# Nanobody mutations against bacterial acyl carrier protein

Target, a bacterial acyl carrier protein: MTTANVEQKVKNIIADQLGVGEDEIKITSSFIEDLGADSLDIVELVMAMEEEFEVEIPDEEAENIKTVQDAVNYITTHKK

Starting nanobody, numbered sequentially along the chain: EVQLVESGGGLVQPGGSLRLSCAASGRTDGVEMYGWFRQAPGKGRELVAYIRVSTGRTMYPDSVEGRFTISRDNAKRMVYLQMNSLRAEDTAVYYCAAVELLSPYGRKTYWGQGTQVTVSS

A model of the two together, with the target as the first chain:
Amino acid sequence: MTTANVEQKVKNIIADQLGVGEDEIKITSSFIEDLGADSLDIVELVMAMEEEFEVEIPDEEAENIKTVQDAVNYITTHKK
Amino acid sequence: EVQLVESGGGLVQPGGSLRLSCAASGRTDGVEMYGWFRQAPGKGRELVAYIRVSTGRTMYPDSVEGRFTISRDNAKRMVYLQMNSLRAEDTAVYYCAAVELLSPYGRKTYWGQGTQVTVSS
Repeated sequence: MTTANVEQKVKNIIADQLGVGEDEIKITSSFIEDLGADSLDIVELVMAMEEEFEVEIPDEEAENIKTVQDAVNYITTHKK
Repeated sequence: EVQLVESGGGLVQPGGSLRLSCAASGRTDGVEMYGWFRQAPGKGRELVAYIRVSTGRTMYPDSVEGRFTISRDNAKRMVYLQMNSLRAEDTAVYYCAAVELLSPYGRKTYWGQGTQVTVSS
């Protein structure tokens, strides 16, 4: 799966979970500061990404996923 | 710290039902989400259901949607998983989980010891 495919799927998840339009989501967007997520929304987003990409995101790694870029980077590095 | 103890697992025939229970104790004030996960032999741990404490909102993956129901009894500090229309592929150890929020991005997840569910004819 290419980085562009991962990015698009991550944006789809974010749009669905946070109720934002995909046109509002930039790779640099912060979940809390830019997209209006609360902390529990982040927990749900992480679980949705684990499910979609069949990856494990331990608590220690999840706390470092603060932007769309962070999510894409983690998934592309750990997907398979 | 949070302690979770699951019960209610067992052997059941395909099409049958089981109700799992999870007793939560300790410092549960900071827990904002409870969930059920399962792990079959040789596979990774898989989300089965979760429930938000504040709103009661639930979520299920497609594999169990319509068959499983998570619920809470706040007064008893219990979390339940009602499993209906069970299939062989539901065979797994089922774990209760509690998520405590520590900071805007930080969380701590607590796990129970697991309870075995076996679906076999």

All structures and changes in binding described here are computed, not measured.

Candidate 1. In the Ser103Gln variant, binding is predicted to be far weaker than in the parent, the best design so far. Ser103, in the binder's CDR3 loop, only grazes target Ser39, yet with glutamine the complex cannot be placed reliably. So marginal a contact does not explain the loss, though the loop may need a small residue here.

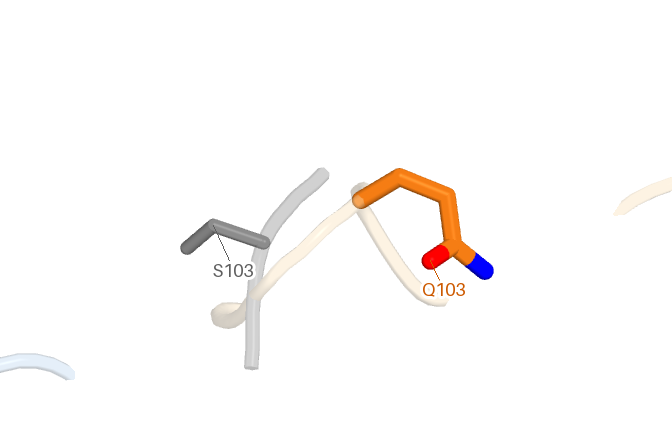
Ser103Gln, with no target residue near enough to draw; close-ups show old side chains in gray, new ones in orange and target residues in blue. These views use one predicted model apiece and draw its polar contacts as dashes; some don't hold up in repeat predictions, and the text doesn't count them.

Candidate 2. The binder bearing Met59Tyr is predicted to outperform the parent. This CDR2 position trades a faint contact with target Gln17 for an equally faint one with target Glu51. Tyrosine offers a ring and a hydroxyl that could suit a glutamate, but the modelled contact is too slight to establish the cause. This becomes the parent.

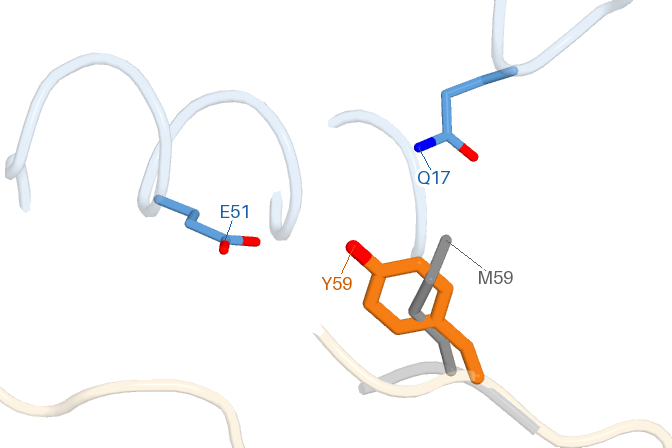
Met59Tyr with target Gln17 and Glu51.

Candidate 3. Pro104Ile/Gly106Ser in CDR3 is expected to lower affinity. Ile104 keeps proline's backbone hydrogen bond to target Ser39 and adds packing on target Ile32, while Ser106 hydrogen-bonds to target Glu63, which glycine only brushes. However, binder Ser103 loses the backbone bond it now makes to Ser39, and binder Tyr105 loses its bonds to target Ser30 and the Ile32 backbone. Either mutation could be distorting the loop, and neither is kept.

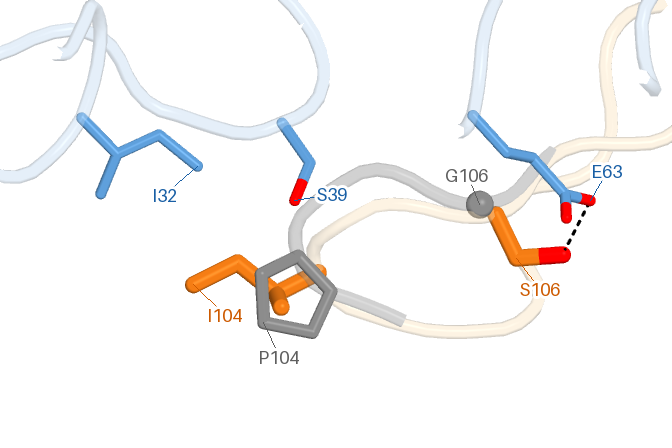
Pro104Ile/Gly106Ser with target Ile32, Ser39 and Glu63.

Candidate 4. If Tyr50Trp is made in CDR2, binding is likely to be much poorer. Both rings lie against target Glu44 and Met47, but tyrosine's hydrogen bond to Glu44 disappears. The binder's Ser103 and Tyr105 also lose hydrogen bonds, and its framework Glu46 comes near the like charge of target Glu51. The larger ring may shift the whole binder, at a cost that a new salt bridge from binder Arg52 to target Asp38 does not repay.

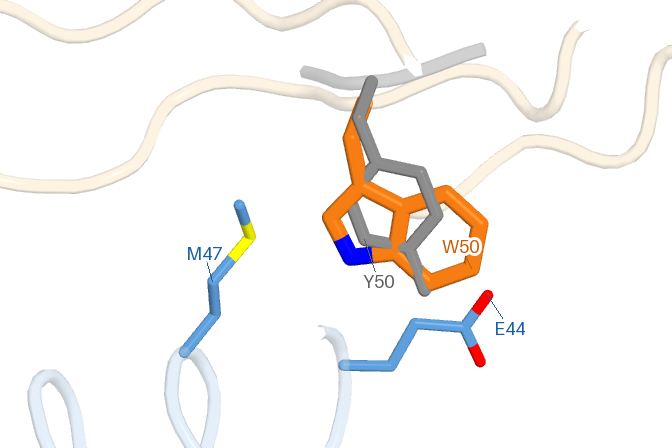
Tyr50Trp with target Glu44 and Met47.

Candidate 5. With Tyr105Trp, the modelled association is weaker than the parent's. Tyr105 in CDR3 rests against target Ile32, Ile42, Glu63 and Lys66, and hydrogen-bonds to Ser30 and the backbones of Ile32 and Lys66. Tryptophan preserves most of the packing but loses Glu63 and all these bonds, suggesting that a larger ring cannot replace a well-placed hydroxyl.

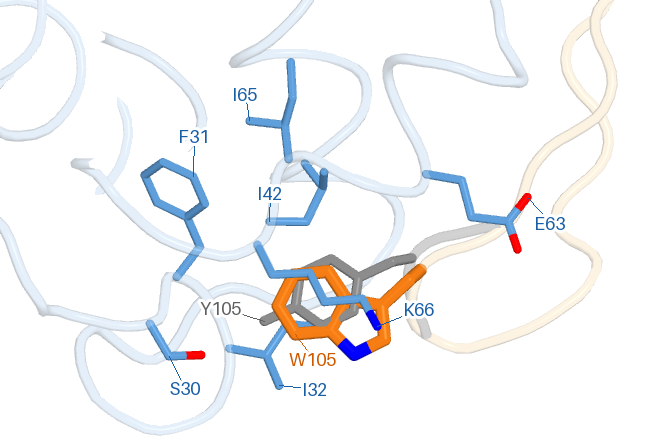
Tyr105Trp among target Ser30, Phe31, Ile32, Ile42, Glu63, Ile65 and Lys66.

Candidate 6. The binder carrying Thr109Asn is computed to fall far short of the parent. Thr109 in CDR3 hydrogen-bonds to target Asp59 through both backbone and side chain, whereas the variant has no dependable binding orientation. Asparagine can also donate hydrogen bonds, so threonine's short, branched shape may matter as much as its polarity.

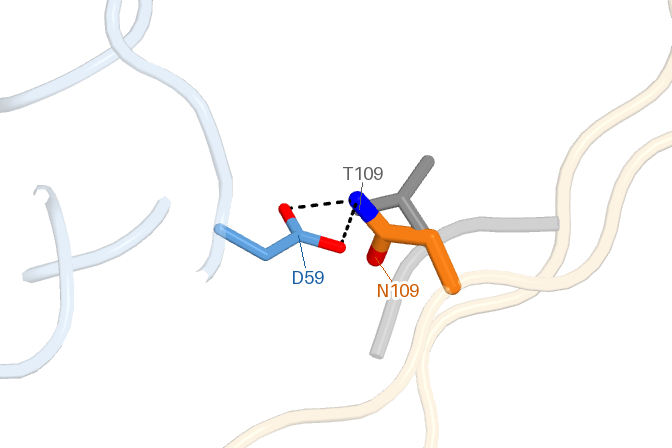
Thr109Asn with target Asp59.

Candidate 7. Pro104Leu/Arg107Phe is expected to reduce affinity sharply. Leu104 retains the backbone bond to target Ser39 and reaches target Ile32, and Phe107 covers target Val43, Asp59 and Ala62 as arginine does. Binder Arg52 gains a salt bridge to target Asp38, but Ser103 and Tyr105 lose the same bonds as in candidate 3. Both candidates replace the rigid proline, which points to loop shape, although removing a positive charge near Asp59 could also contribute.

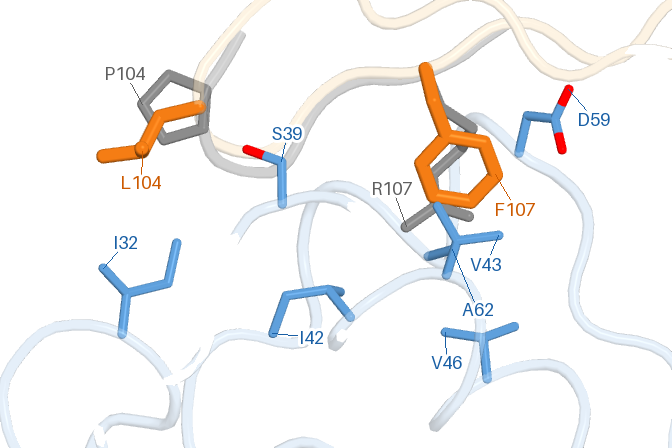
Pro104Leu/Arg107Phe with target Ile32, Ser39, Ile42, Val43, Val46, Asp59 and Ala62.

Candidate 8. With Leu101Phe/Ser103Ile, binding is likely to be far poorer. In the parent's CDR3, Leu101 sits against target Ser39 and Leu40, and the Ser103 backbone bonds to Ser39. The variant yields no trustworthy complex. Both replacements add bulk beside Ser39, so crowding is plausible, but their effects cannot be separated.

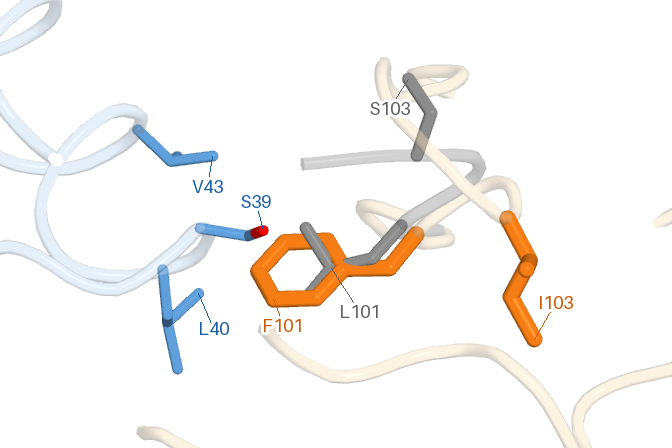
Leu101Phe/Ser103Ile laid onto the parent's pose, with target Ser39, Leu40 and Val43.

Candidate 9. In the Gly106Phe variant, predicted binding is much weaker than in the parent. Glycine makes only glancing contact with target Glu63, and phenylalanine leaves the binder's placement uncertain. Together with the serine in candidate 3, this suggests that the loop needs glycine's small size or backbone freedom.

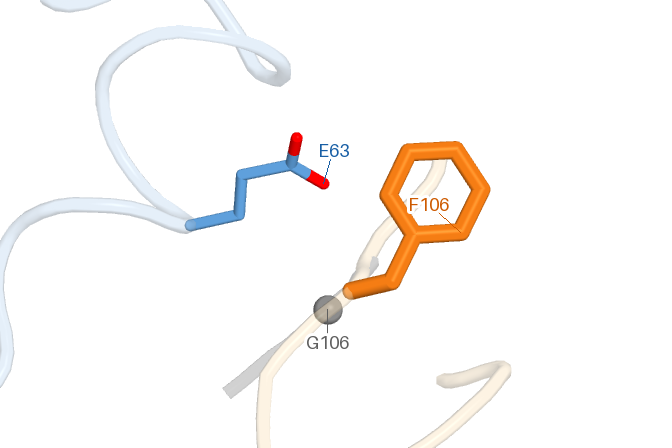
Gly106Phe with target Glu63.

Candidate 10. The binder bearing Arg52Ile/Leu101Ile is predicted to do better than the parent. In CDR2, Ile52 keeps arginine's packing on target Leu40 but gives up salt bridges to target Asp41 and Glu44. Ile101 stays against target Ser39 and leaves Leu40, while binder Met33 loses contact with Glu44. These losses do not explain the gain. Isoleucine may suit the nonpolar Leu40, and exposed salt bridges often contribute little, but neither mutation is tested alone. Both pass into the new parent.

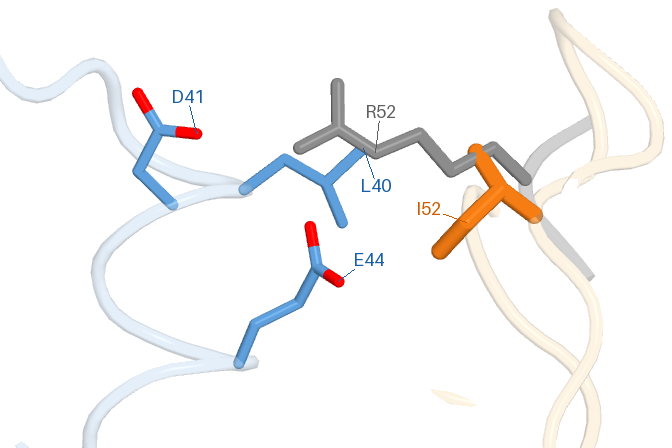
Arg52Ile with target Leu40, Asp41 and Glu44.

Candidate 11. Pro104Phe/Thr109His is expected to lower affinity greatly. Phe104 holds the backbone bond to target Ser39 and adds contact with target Ile32. His109 keeps threonine's bonds to target Asp59 and also packs against it, and framework Leu47 of the binder reaches target Met47. Yet binder Tyr105 loses its contact with target Glu63 and its bonds to Ser30 and the Lys66 backbone. Again, replacing proline coincides with a disturbed Tyr105, though histidine may share the blame.

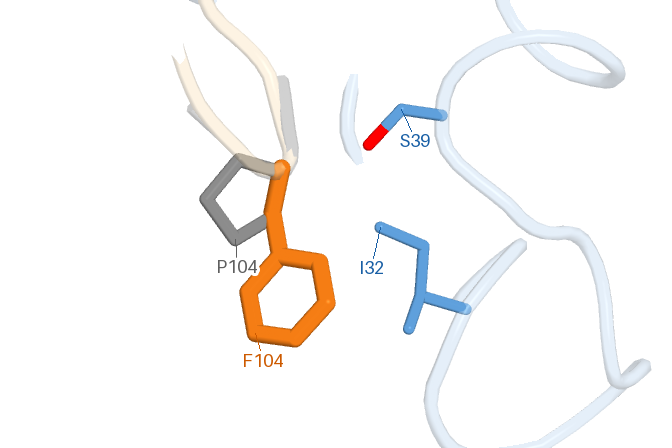
Pro104Phe with target Ile32 and Ser39.

Candidate 12. If Glu32Asp is made in CDR1, binding is likely to be comparable to the parent's. Glutamate only skims target Leu40, and the shorter aspartate has no consistent target contact, while binder Ile101 gains packing on Leu40. The position appears peripheral, and the parent keeps Glu32.

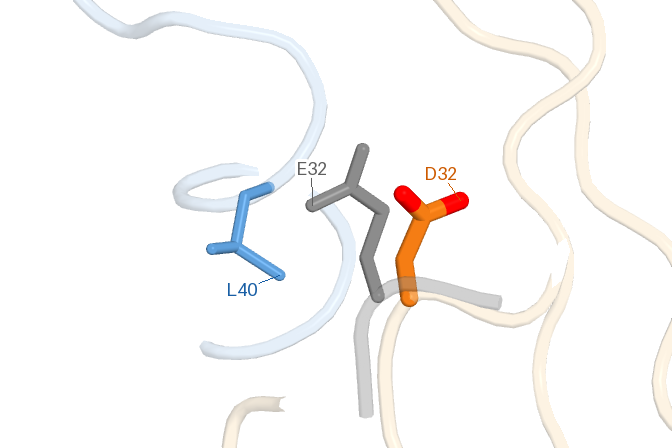
Glu32Asp with target Leu40.

Candidate 13. In the Ile101Tyr variant, computed binding is far weaker than in the parent. Tyrosine extends the contact from target Ser39 to Leu40 and Val43. However, binder Ser103 loses its backbone bond to Ser39, and binder Arg107 leaves target Val43 and Ala62 for Val46 and a salt bridge with Asp59. The ring seems to displace its neighbors, consistent with the phenylalanine in candidate 8.

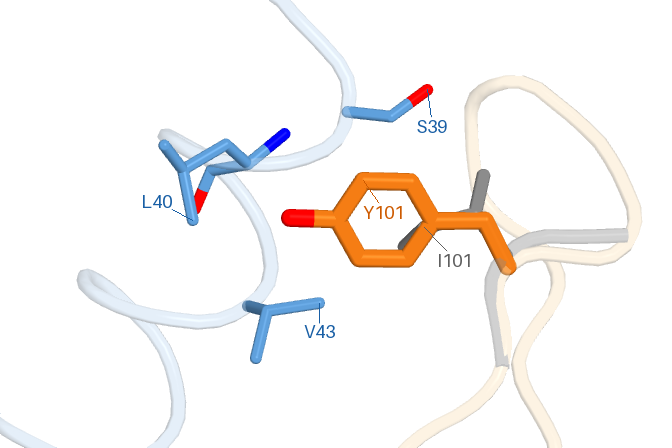
Ile101Tyr with target Ser39, Leu40 and Val43.

Candidate 14. The binder carrying Tyr59Ile/Pro104Arg is predicted to perform far below the parent, and no reliable complex emerges. In the current parent, Tyr59 both lies against target Glu51 and hydrogen-bonds to it, which isoleucine's side chain cannot do. Arginine replaces the proline whose backbone bonds to target Ser39. Either mutation could account for the result.

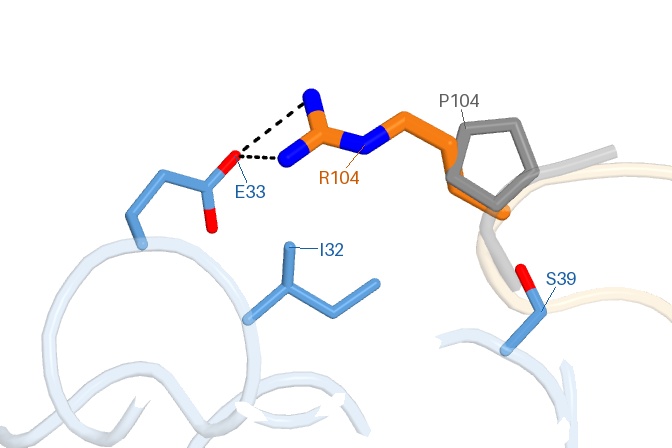
Pro104Arg with target Ile32, Glu33 and Ser39.

Candidate 15. Tyr105Lys is expected to cut affinity steeply. Lysine keeps none of tyrosine's packing or hydrogen bonds and finds no lasting partner. Binder Ser103 loses its bond to target Ser39, and binder Arg107 leaves target Ala62 while gaining a salt bridge to Asp59. Although the target is acidic, a flexible, charged chain seems ill suited to the patch around its Ile32 and Ile42.

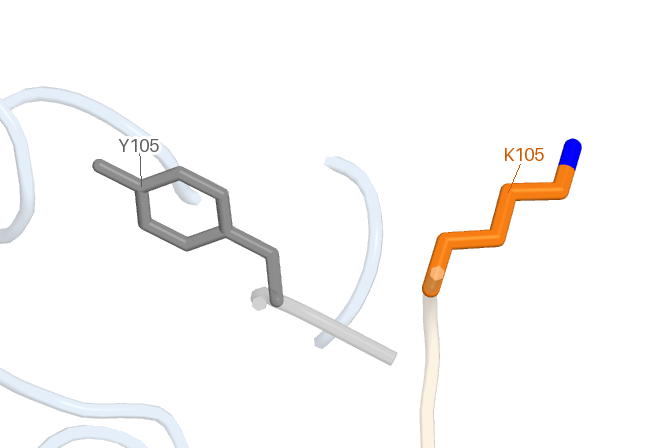
Tyr105Lys with the parent laid onto the new pose and no target residue near enough to draw.

Candidate 16. With Tyr105Phe, binding is likely to be poorer. The ring still meets target Ile32, Ile42 and Lys66, but the hydrogen bonds and the Glu63 contact vanish. Since only the hydroxyl is removed, this is the clearest evidence for its value. The predicted loss is smaller than with lysine, suggesting that the ring contributes too.

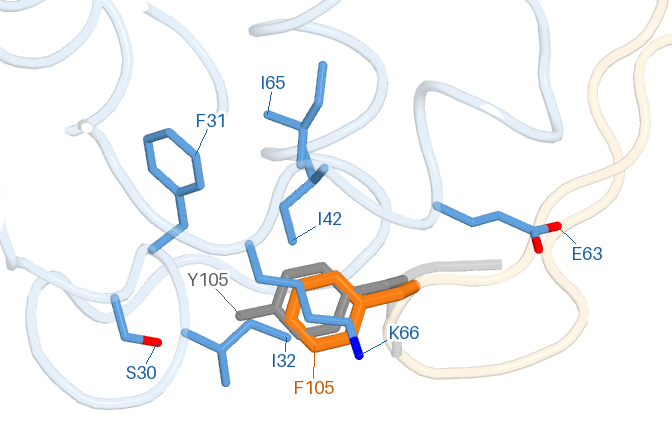
Tyr105Phe among target Ser30, Phe31, Ile32, Ile42, Glu63, Ile65 and Lys66.

Candidate 17. In the Tyr59Asp/Tyr105Asp variant, predicted binding is much weaker than in the parent, with no credible docked arrangement. The mutations remove the rings and hydroxyls that engage target Glu51 and the Ile32 patch. They also put negative charges where target Glu51 and Glu63 would probably repel them, though the share of each mutation is unknown.

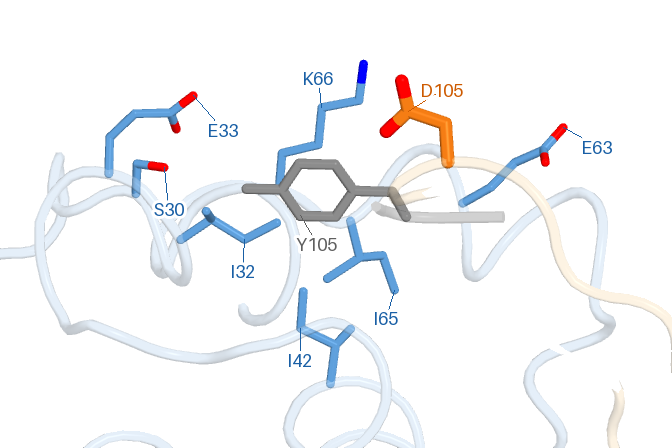
Tyr105Asp laid onto the parent's pose, with target Ser30, Ile32, Glu33, Ile42, Glu63, Ile65 and Lys66.

The best design overall is candidate 10, which carries Arg52Ile/Met59Tyr/Leu101Ile. It is predicted to bind far better than the starting nanobody, and its interface is modelled with confidence.

Final sequence: EVQLVESGGGLVQPGGSLRLSCAASGRTDGVEMYGWFRQAPGKGRELVAYIIVSTGRTYYPDSVEGRFTISRDNAKRMVYLQMNSLRAEDTAVYYCAAVEILSPYGRKTYWGQGTQVTVSS

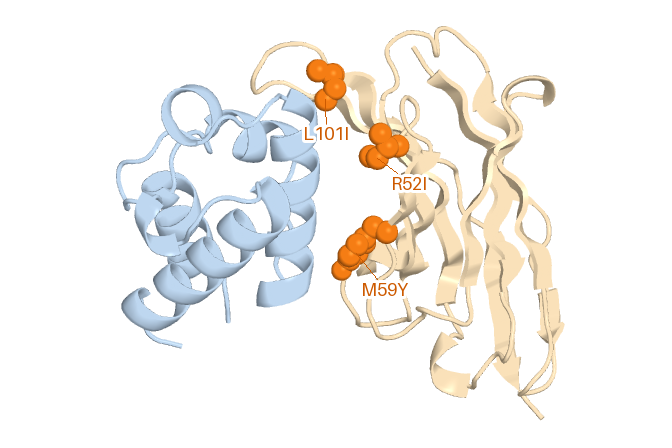
The final complex, with the target in pale blue, the binder in pale orange and the side chains that differ from the start as orange spheres.

The predictions favor a binder that preserves the shape of CDR3. Tyrosine is preferred at 105, with its ring against target Ile32 and Ile42 and its hydroxyl available for hydrogen bonding. Around it, the favored residues are a compact aliphatic one at 101, Ser103 and Pro104 with their backbones bonded to target Ser39, Gly106, and Thr109 bonded to target Asp59. The case for proline rests on paired mutations, as does that for Arg107, which lies across target Val43, Asp59 and Ala62.

Elsewhere, the models favor Tyr50 and Tyr59 facing target Glu44 and Glu51, and they accept isoleucine at 52 against target Leu40. Binder Met33 and Val99 supply nonpolar contacts around target Val43, and Arg57 pairs with Glu44, though none of these is varied. The predictions argue against aromatic rings at 101 and 106, larger residues at 50 and 103, and charge at 105. Above all, they disfavor added contacts that come at the expense of the hydrogen bonds made by Ser103 and Tyr105.